# Mutations in a minibinder designed against a DUF4240 domain-containing protein

The surface that the binder covers on its target, a DUF4240 domain-containing protein from Flammeovirga sp. SJP92, is assembled from helices and loops. Aromatic side chains lie among polar ones, and many acidic residues accompany them. All structures and binding effects described here are model predictions and should not be taken for experimental results.

Target sequence: MIDWDQEDDDDQLLPLVEELSRNPESEIMEFDNILAEKLYELDGKEYAKNIDPEFAYGNPEGYFSMDLFLYTRCCVVANGKGFYENVLQNPTKMPKGYDYEPLLEVGFSSFHLKTKKSFDEYLDNRQMSVSWETYSNKSKW

Starting binder, 68 residues: MRPRPRRLRNKKGSVYLYTRARVRGGIATLRAFDARERLLAEATRRVRERGEVFEEVQKFLKEVAAAL

Structure prediction before any mutation:
Amino acid sequence: MIDWDQEDDDDQLLPLVEELSRNPESEIMEFDNILAEKLYELDGKEYAKNIDPEFAYGNPEGYFSMDLFLYTRCCVVANGKGFYENVLQNPTKMPKGYDYEPLLEVGFSSFHLKTKKSFDEYLDNRQMSVSWETYSNKSKW
Amino acid sequence: MRPRPRRLRNKKGSVYLYTRARVRGGIATLRAFDARERLLAEATRRVRERGEVFEEVQKFLKEVAAAL
């Protein structure tokens, strides 16, 4: 699925984008919904405290970065179900100094590869039950 | 995915480290570099799954920072 032997993040994700693009549009949209749900479950202060200390929530010697927290959560999701579940149960296992922002583009990249349609057309059809943005899961803050 | 440069603390203050980690066949190969891309240290660690690499990188970088 993800080719970890590649140096570039986009090259790592290309096999996933290609495989997803062979599925119906509804399954491509569902990828983003599932991704959003997994990111939402990690959207809490107990996880945000444990990213790179320079950017961690609640560190007086740093500046909390909402975007870096989102991208670190992407790293957790990308590295497999076992790791994802382990981090859920053990917030101190959040990666430090890693991000994987390109994971957020897989749904659109697959849609575009399949249909040649625009980002606006993708957004018009995308249905997400939750937002992946930091602070969206209010009960965890 | 590439690790970001890390700012760590040691007894002298803050040190800025660049790292690379590669996982193949249950072995994580870890390297740390300074800002001039000089290799400061290298280590291997056994991991049962890819995600274990993140804790190993963190331990490694703390050791490297402490040695500087």

The binder's N-terminal loop runs along target Gly97 to Tyr100, with binder Met1 reaching target Trp4 and Cys75. Its helix presents Arg50 and Phe54 to the region around target Asn79. On its strands, Arg6, Arg9 and Arg24 form salt bridges with target Asp52, Glu61 and Asp5, respectively. Each candidate mutates the running best, initially this starting design, and is compared with it.

## Candidate 1: p.Arg2Glu

The mutation p.Arg2Glu is predicted to diminish binding sharply. Arg2, in the binder's N-terminal loop, only grazes target Glu7, Asp9 and Tyr98, yet with glutamate the binder cannot be placed reliably. Reversing the charge beside acidic residues plausibly turns a loose attraction into repulsion. The starting design is retained.

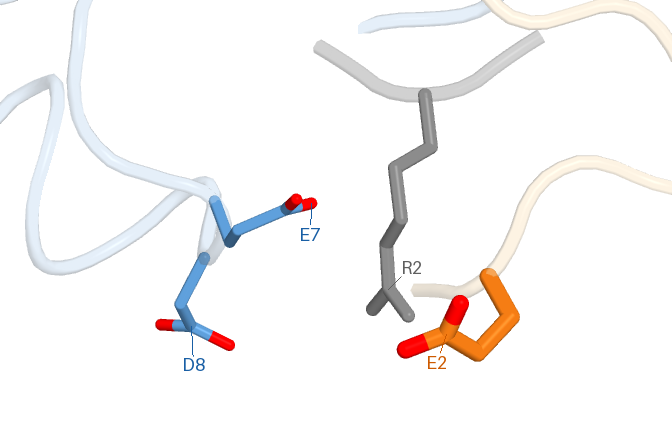
Binder p.Arg2Glu, overlaid on the earlier pose near target Glu7 and Asp8, with the old side chain gray, the new one orange and target residues blue. Dashes in these pictures mark polar contacts in a single prediction; a bond that most other predictions lack is treated as absent in the text.

## Candidate 2: p.Pro3Tyr

With p.Pro3Tyr, the design is a poorer predicted binder. Tyrosine rests against target Tyr98, as proline does in this loop, while binder Met1 exchanges its contact with target Tyr98 for one with Asn79. The large ring finds no new partner, which suggests that extra bulk is unhelpful here. Proline stays.

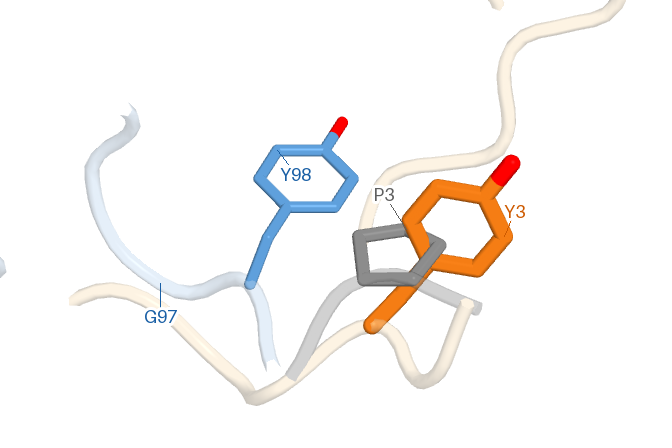
Binder p.Pro3Tyr beside target Gly97 and Tyr98.

## Candidate 3: p.Arg50Phe

The modelled interface deteriorates greatly with p.Arg50Phe. Arg50, on the binder's helix, lies against target Trp4 and Asn79; with phenylalanine, no dependable complex emerges. Arginine can lay its flat, charged end against an aromatic ring while remaining compatible with a polar amide, a combination that a purely hydrophobic group probably cannot supply. The mutation is dropped.

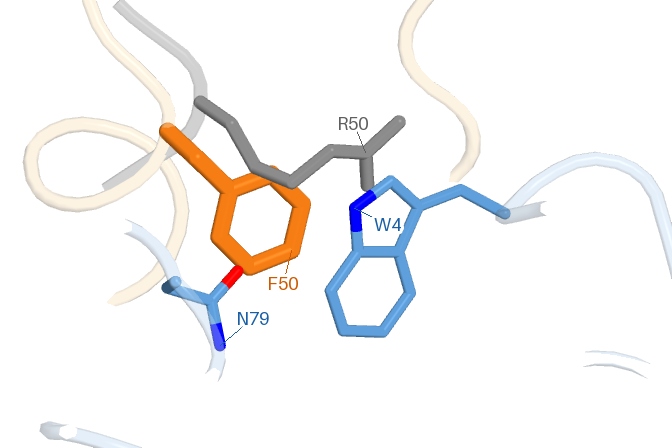
Binder p.Arg50Phe, overlaid on the earlier pose, with target Trp4 and Asn79.

## Candidate 4: p.Phe54Leu

The p.Phe54Leu candidate is inferior by the score. The binder's helical Phe54 nestles among target Cys75, Asn79, Phe83, Pro95 and Tyr98, whereas the leucine variant's position on the target is uncertain. Leucine preserves hydrophobicity, but it may lack the breadth and flatness to span this partly aromatic site. The running best is unchanged.

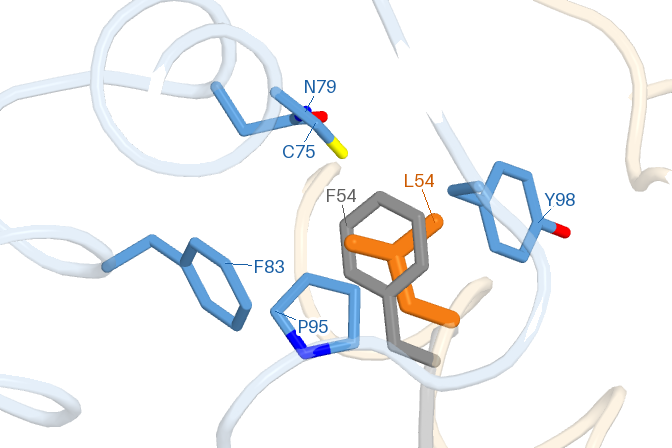
Binder p.Phe54Leu among target Cys75, Asn79, Phe83, Pro95 and Tyr98.

## Candidate 5: p.Pro3Ala

The mutation p.Pro3Ala is predicted to boost binding substantially. Alanine keeps the loop's contact with target Tyr98, and binder Phe54 loses its contact with target Cys75, so added packing does not explain the gain. A methyl group may suffice here, while removing the proline ring could let the backbone settle more comfortably. This candidate becomes the running best.

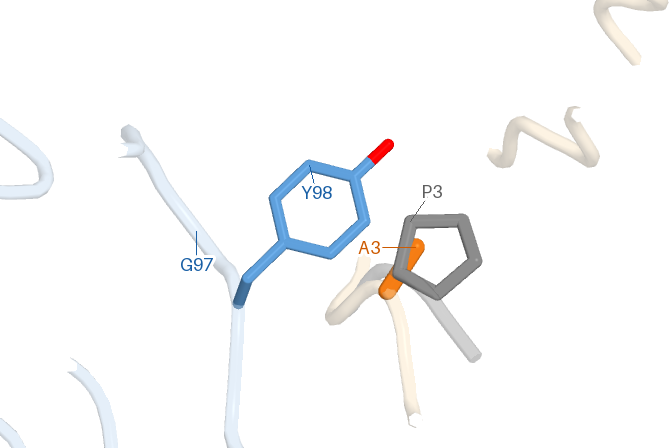
Binder p.Pro3Ala next to target Gly97 and Tyr98.

## Candidate 6: p.Phe54Asn

Introducing p.Phe54Asn is computed to be highly unfavorable. In the running best, this helical phenylalanine contacts target Asn79, Phe83, Pro95 and Tyr98; asparagine leaves the binding arrangement unresolved. A short polar amide would cover less of this surface and be costly to bury, which may explain the result. Phenylalanine is kept.

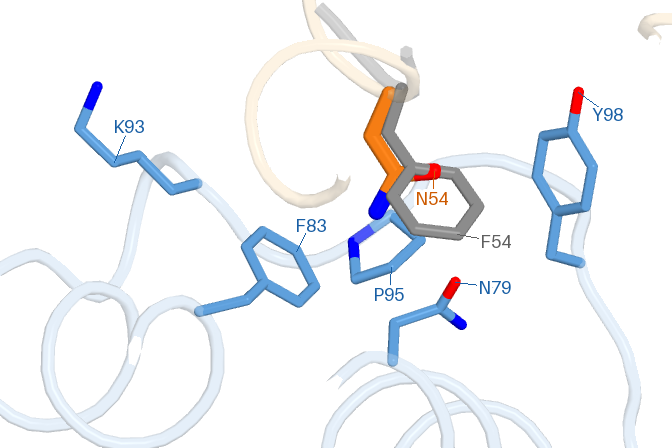
Binder p.Phe54Asn, overlaid on the earlier pose, amid target Asn79, Phe83, Lys93, Pro95 and Tyr98.

## Candidate 7: p.Arg2Val

A much poorer predicted binder results from p.Arg2Val. In the Ala3 background, binder Arg2 makes a backbone-to-backbone hydrogen bond with target Asp99. Valine preserves that bond, but the binder sits differently and its Met1 leaves target Tyr98. Since both a neutral and an acidic replacement fare badly, arginine's length or positive charge probably matters in this acidic neighborhood. Arg2 remains.

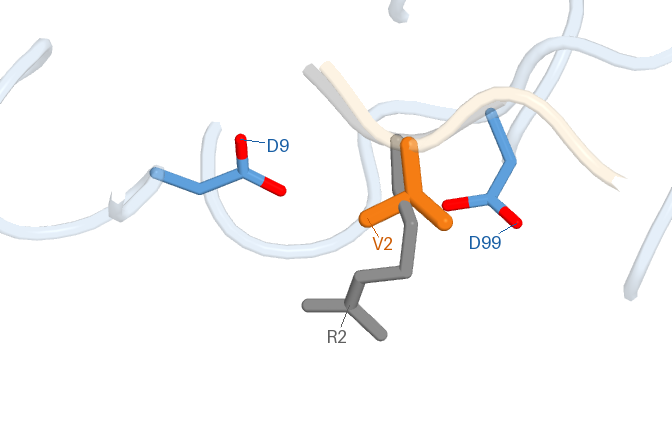
Binder p.Arg2Val with target Asp9 and Asp99.

## Candidate 8: p.Ala3Leu

By the score, p.Ala3Leu is markedly inferior. Leucine still touches target Tyr98, and contacts even appear elsewhere: binder Met1 meets target Asn79, binder Phe54 regains target Cys75, and binder Arg22 forms a salt bridge with target Asp5. These additions do not account for the decline. Together with the tyrosine result, it suggests that this loop position suits a small side chain. Alanine is carried forward.

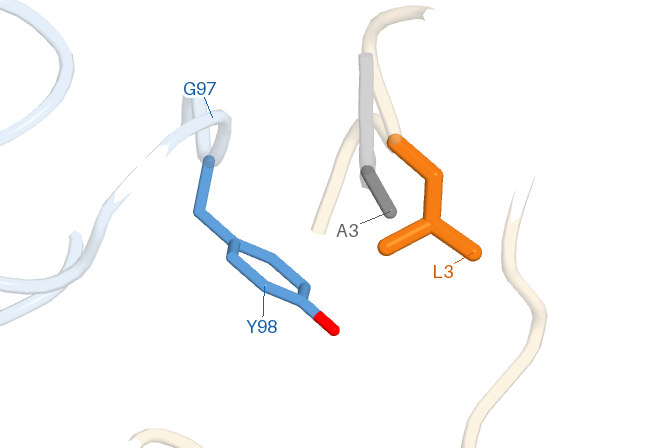
Binder p.Ala3Leu alongside target Gly97 and Tyr98.

## Candidate 9: p.Arg4His

The modelled interface improves with p.Arg4His. In the N-terminal loop, Arg4 touches target Leu68, Gly97 and Asp99 and makes a backbone-to-backbone hydrogen bond with Gly97. Histidine gives up Leu68, keeps the rest and adds a hydrogen bond to Asp99. Binder Met1 also trades target Tyr98 for Asn79. The compact imidazole may hold a hydrogen-bond donor near the carboxylate with less loss of flexibility than arginine incurs. The running best is now p.Pro3Ala/p.Arg4His.

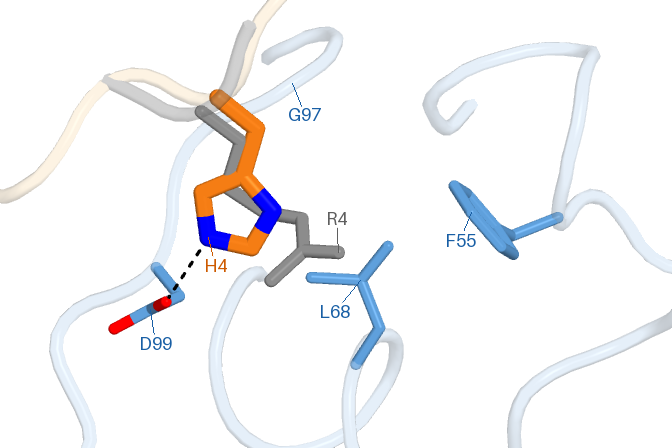
Binder p.Arg4His near target Phe55, Leu68, Gly97 and Asp99.

## Candidate 10: p.Glu49Pro

The mutation p.Glu49Pro is computed to be unfavorable. Glu49, in the loop preceding the binder's helix, leans on target Phe83 and hydrogen-bonds to its backbone. Proline makes no lasting contact with the target. Binder Arg50 swaps packing against target Asn79 for a hydrogen bond to it, and binder Met1 loses Asn79. Proline's short reach or constrained backbone may be responsible, and glutamate is retained.

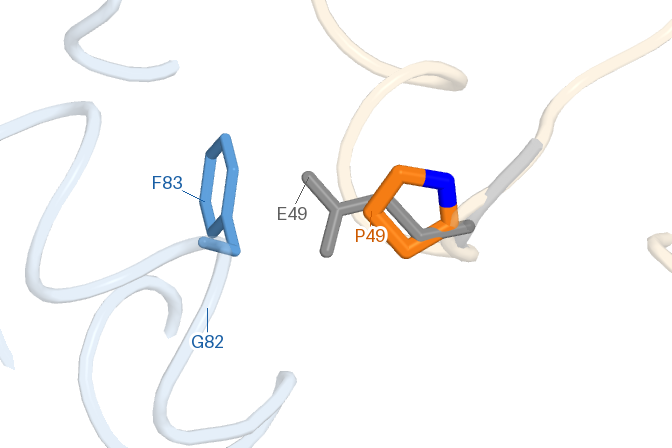
Binder p.Glu49Pro with target Gly82 and Phe83.

## Candidate 11: p.Arg50Leu

Binding is predicted to diminish steeply with p.Arg50Leu. Where the helical arginine lies against target Trp4 and Asn79, leucine yields no trustworthy placement of the binder. Aliphatic and aromatic replacements thus fare similarly, implying that hydrophobic surface cannot substitute for arginine's reach and charged tip. The running best keeps Arg50.

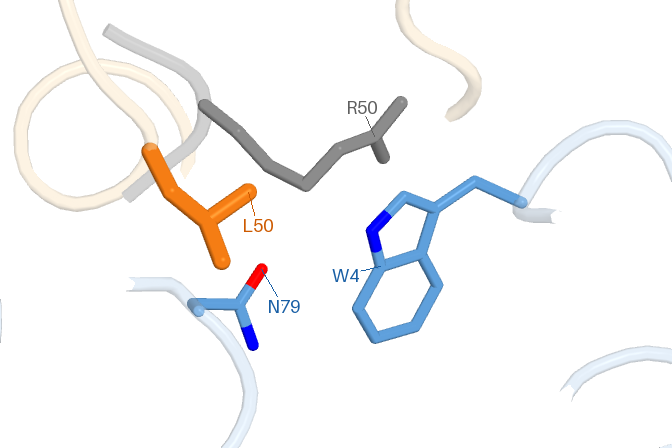
Binder p.Arg50Leu, overlaid on the earlier pose, beside target Trp4 and Asn79.

## Candidate 12: p.Phe54Val

The p.Phe54Val candidate is a far poorer predicted binder. Phenylalanine's packing with target Asn79, Phe83, Pro95 and Tyr98 gives way to a complex of doubtful geometry. Valine is small, and its branching near the backbone is ill suited to a helix. As with leucine and asparagine, the likeliest explanation is loss of the broad ring. The mutation is not adopted.

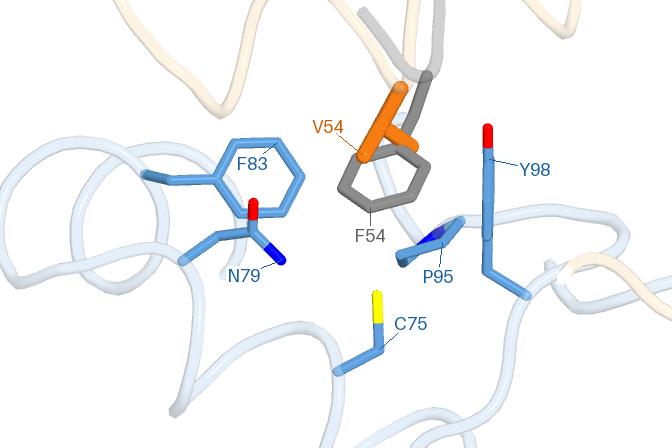
Binder p.Phe54Val among target Cys75, Asn79, Phe83, Pro95 and Tyr98.

## Candidate 13: p.Glu49Asn

With p.Glu49Asn, the modelled interface deteriorates severely. Glutamate reaches from the binder's loop to target Phe83 and its backbone, but the asparagine variant cannot be docked with any certainty. Its shorter side chain may fall short of that surface. However, proline also loses the contact at a smaller cost, so reach is at most a partial explanation. Glu49 stays.

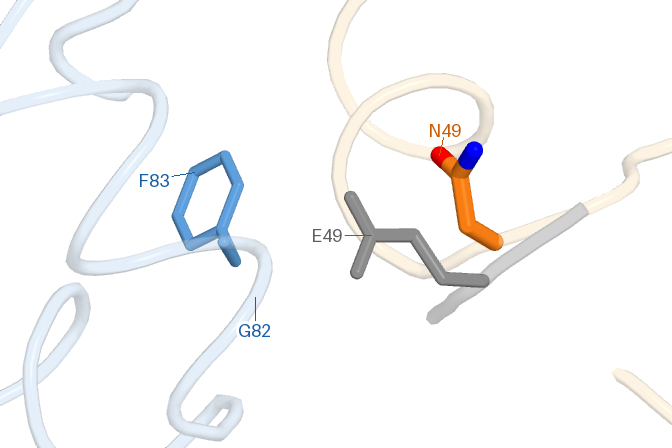
Binder p.Glu49Asn near target Gly82 and Phe83.

## Candidate 14: p.Arg22Val

The mutation p.Arg22Val leaves predicted binding essentially unchanged. Arg22, on the binder's second strand, only brushes target Asp5, and valine has no persistent target partner. The position appears peripheral, perhaps because binder Arg24 already pairs with that aspartate. The running best stands.

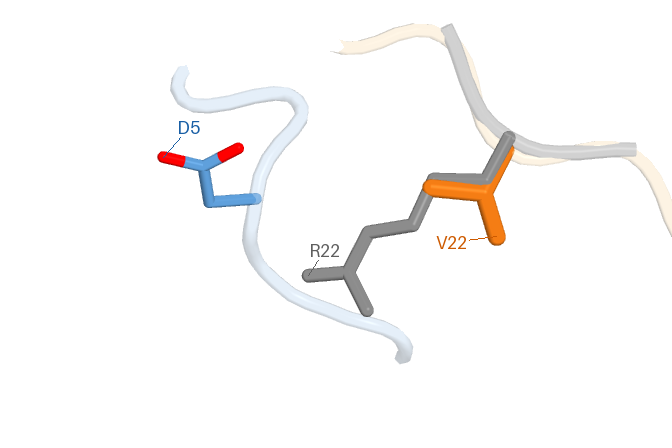
Binder p.Arg22Val and target Asp5.

## Candidate 15: p.Glu49Gln

By the score, p.Glu49Gln is level with the running best. Glutamine only skims target Gly82 and Phe83, without glutamate's hydrogen bond to the Phe83 backbone. Neither that bond nor the negative charge therefore seems essential. Glutamine shares glutamate's length, unlike proline and asparagine, which suggests that this loop prefers a long, flexible polar residue. With no gain, glutamate is kept.

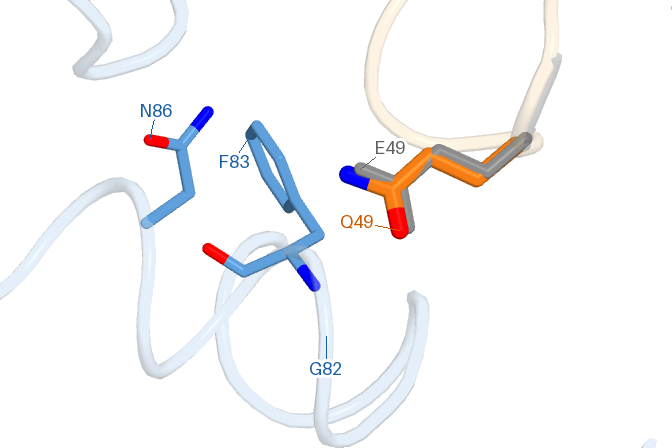
Binder p.Glu49Gln beside target Gly82, Phe83 and Asn86.

## Candidate 16: p.Arg7Asn

The mutation p.Arg7Asn is predicted to diminish binding. Arg7, on the binder's first strand, makes glancing contact with target Glu54 and Glu61; asparagine retains only a faint contact with Glu54. Electrostatic attraction does not require tight packing, so losing a positive charge near these carboxylates is a plausible cause. Arginine is retained.

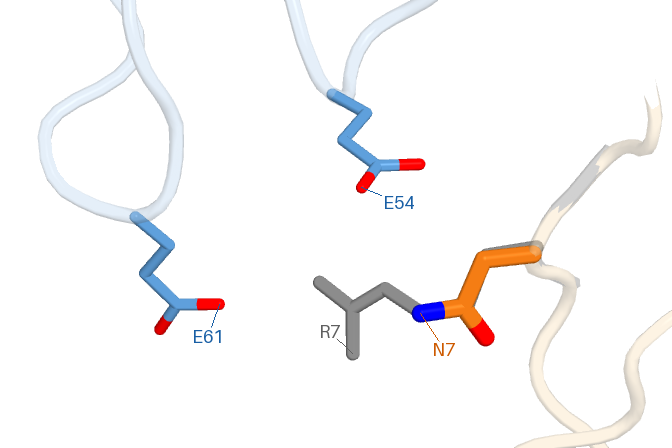
Binder p.Arg7Asn with target Glu54 and Glu61.

## The resulting design

The best design overall is p.Pro3Ala/p.Arg4His. It is a much better predicted binder than the starting design, and its interface is modelled with confidence.

Final binder: MRAHPRRLRNKKGSVYLYTRARVRGGIATLRAFDARERLLAEATRRVRERGEVFEEVQKFLKEVAAAL

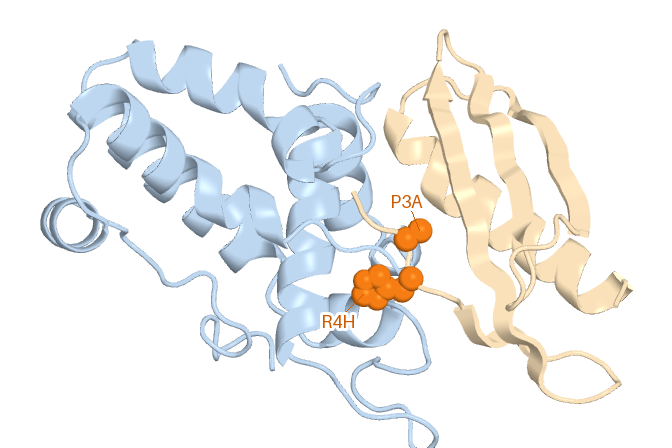
The whole final complex, with the target pale blue, the binder pale orange and the side chains that differ from the start as orange spheres.

## What this target wants from a binder

The predictions favor a closely fitted N-terminal loop along target Gly97 to Asp99. In the binder, this means arginine at position 2, a small alanine at position 3 against target Tyr98, and histidine at position 4, hydrogen-bonded to target Asp99. Binder Met1, which is not varied, contacts target Trp4, Cys75, Asn79 and Tyr100.

On the binder's helix, they favor the aromatic Phe54 against target Asn79, Phe83, Pro95 and Tyr98, and the long, cationic Arg50 against target Trp4 and Asn79. Just before the helix, position 49 accepts glutamate or glutamine.

Positive charge facing the target's acidic residues also appears useful, including the loosely engaged binder Arg7, although binder Arg22 is dispensable. The salt bridges from binder Arg6, Arg9 and Arg24 persist, and binder Glu55 pairs with target Lys93, but their individual contributions are untested.

The predictions disfavor glutamate or valine at binder position 2, bulk at 3, asparagine at 7, proline or asparagine at 49, hydrophobic replacements at 50, and smaller, nonaromatic side chains at 54.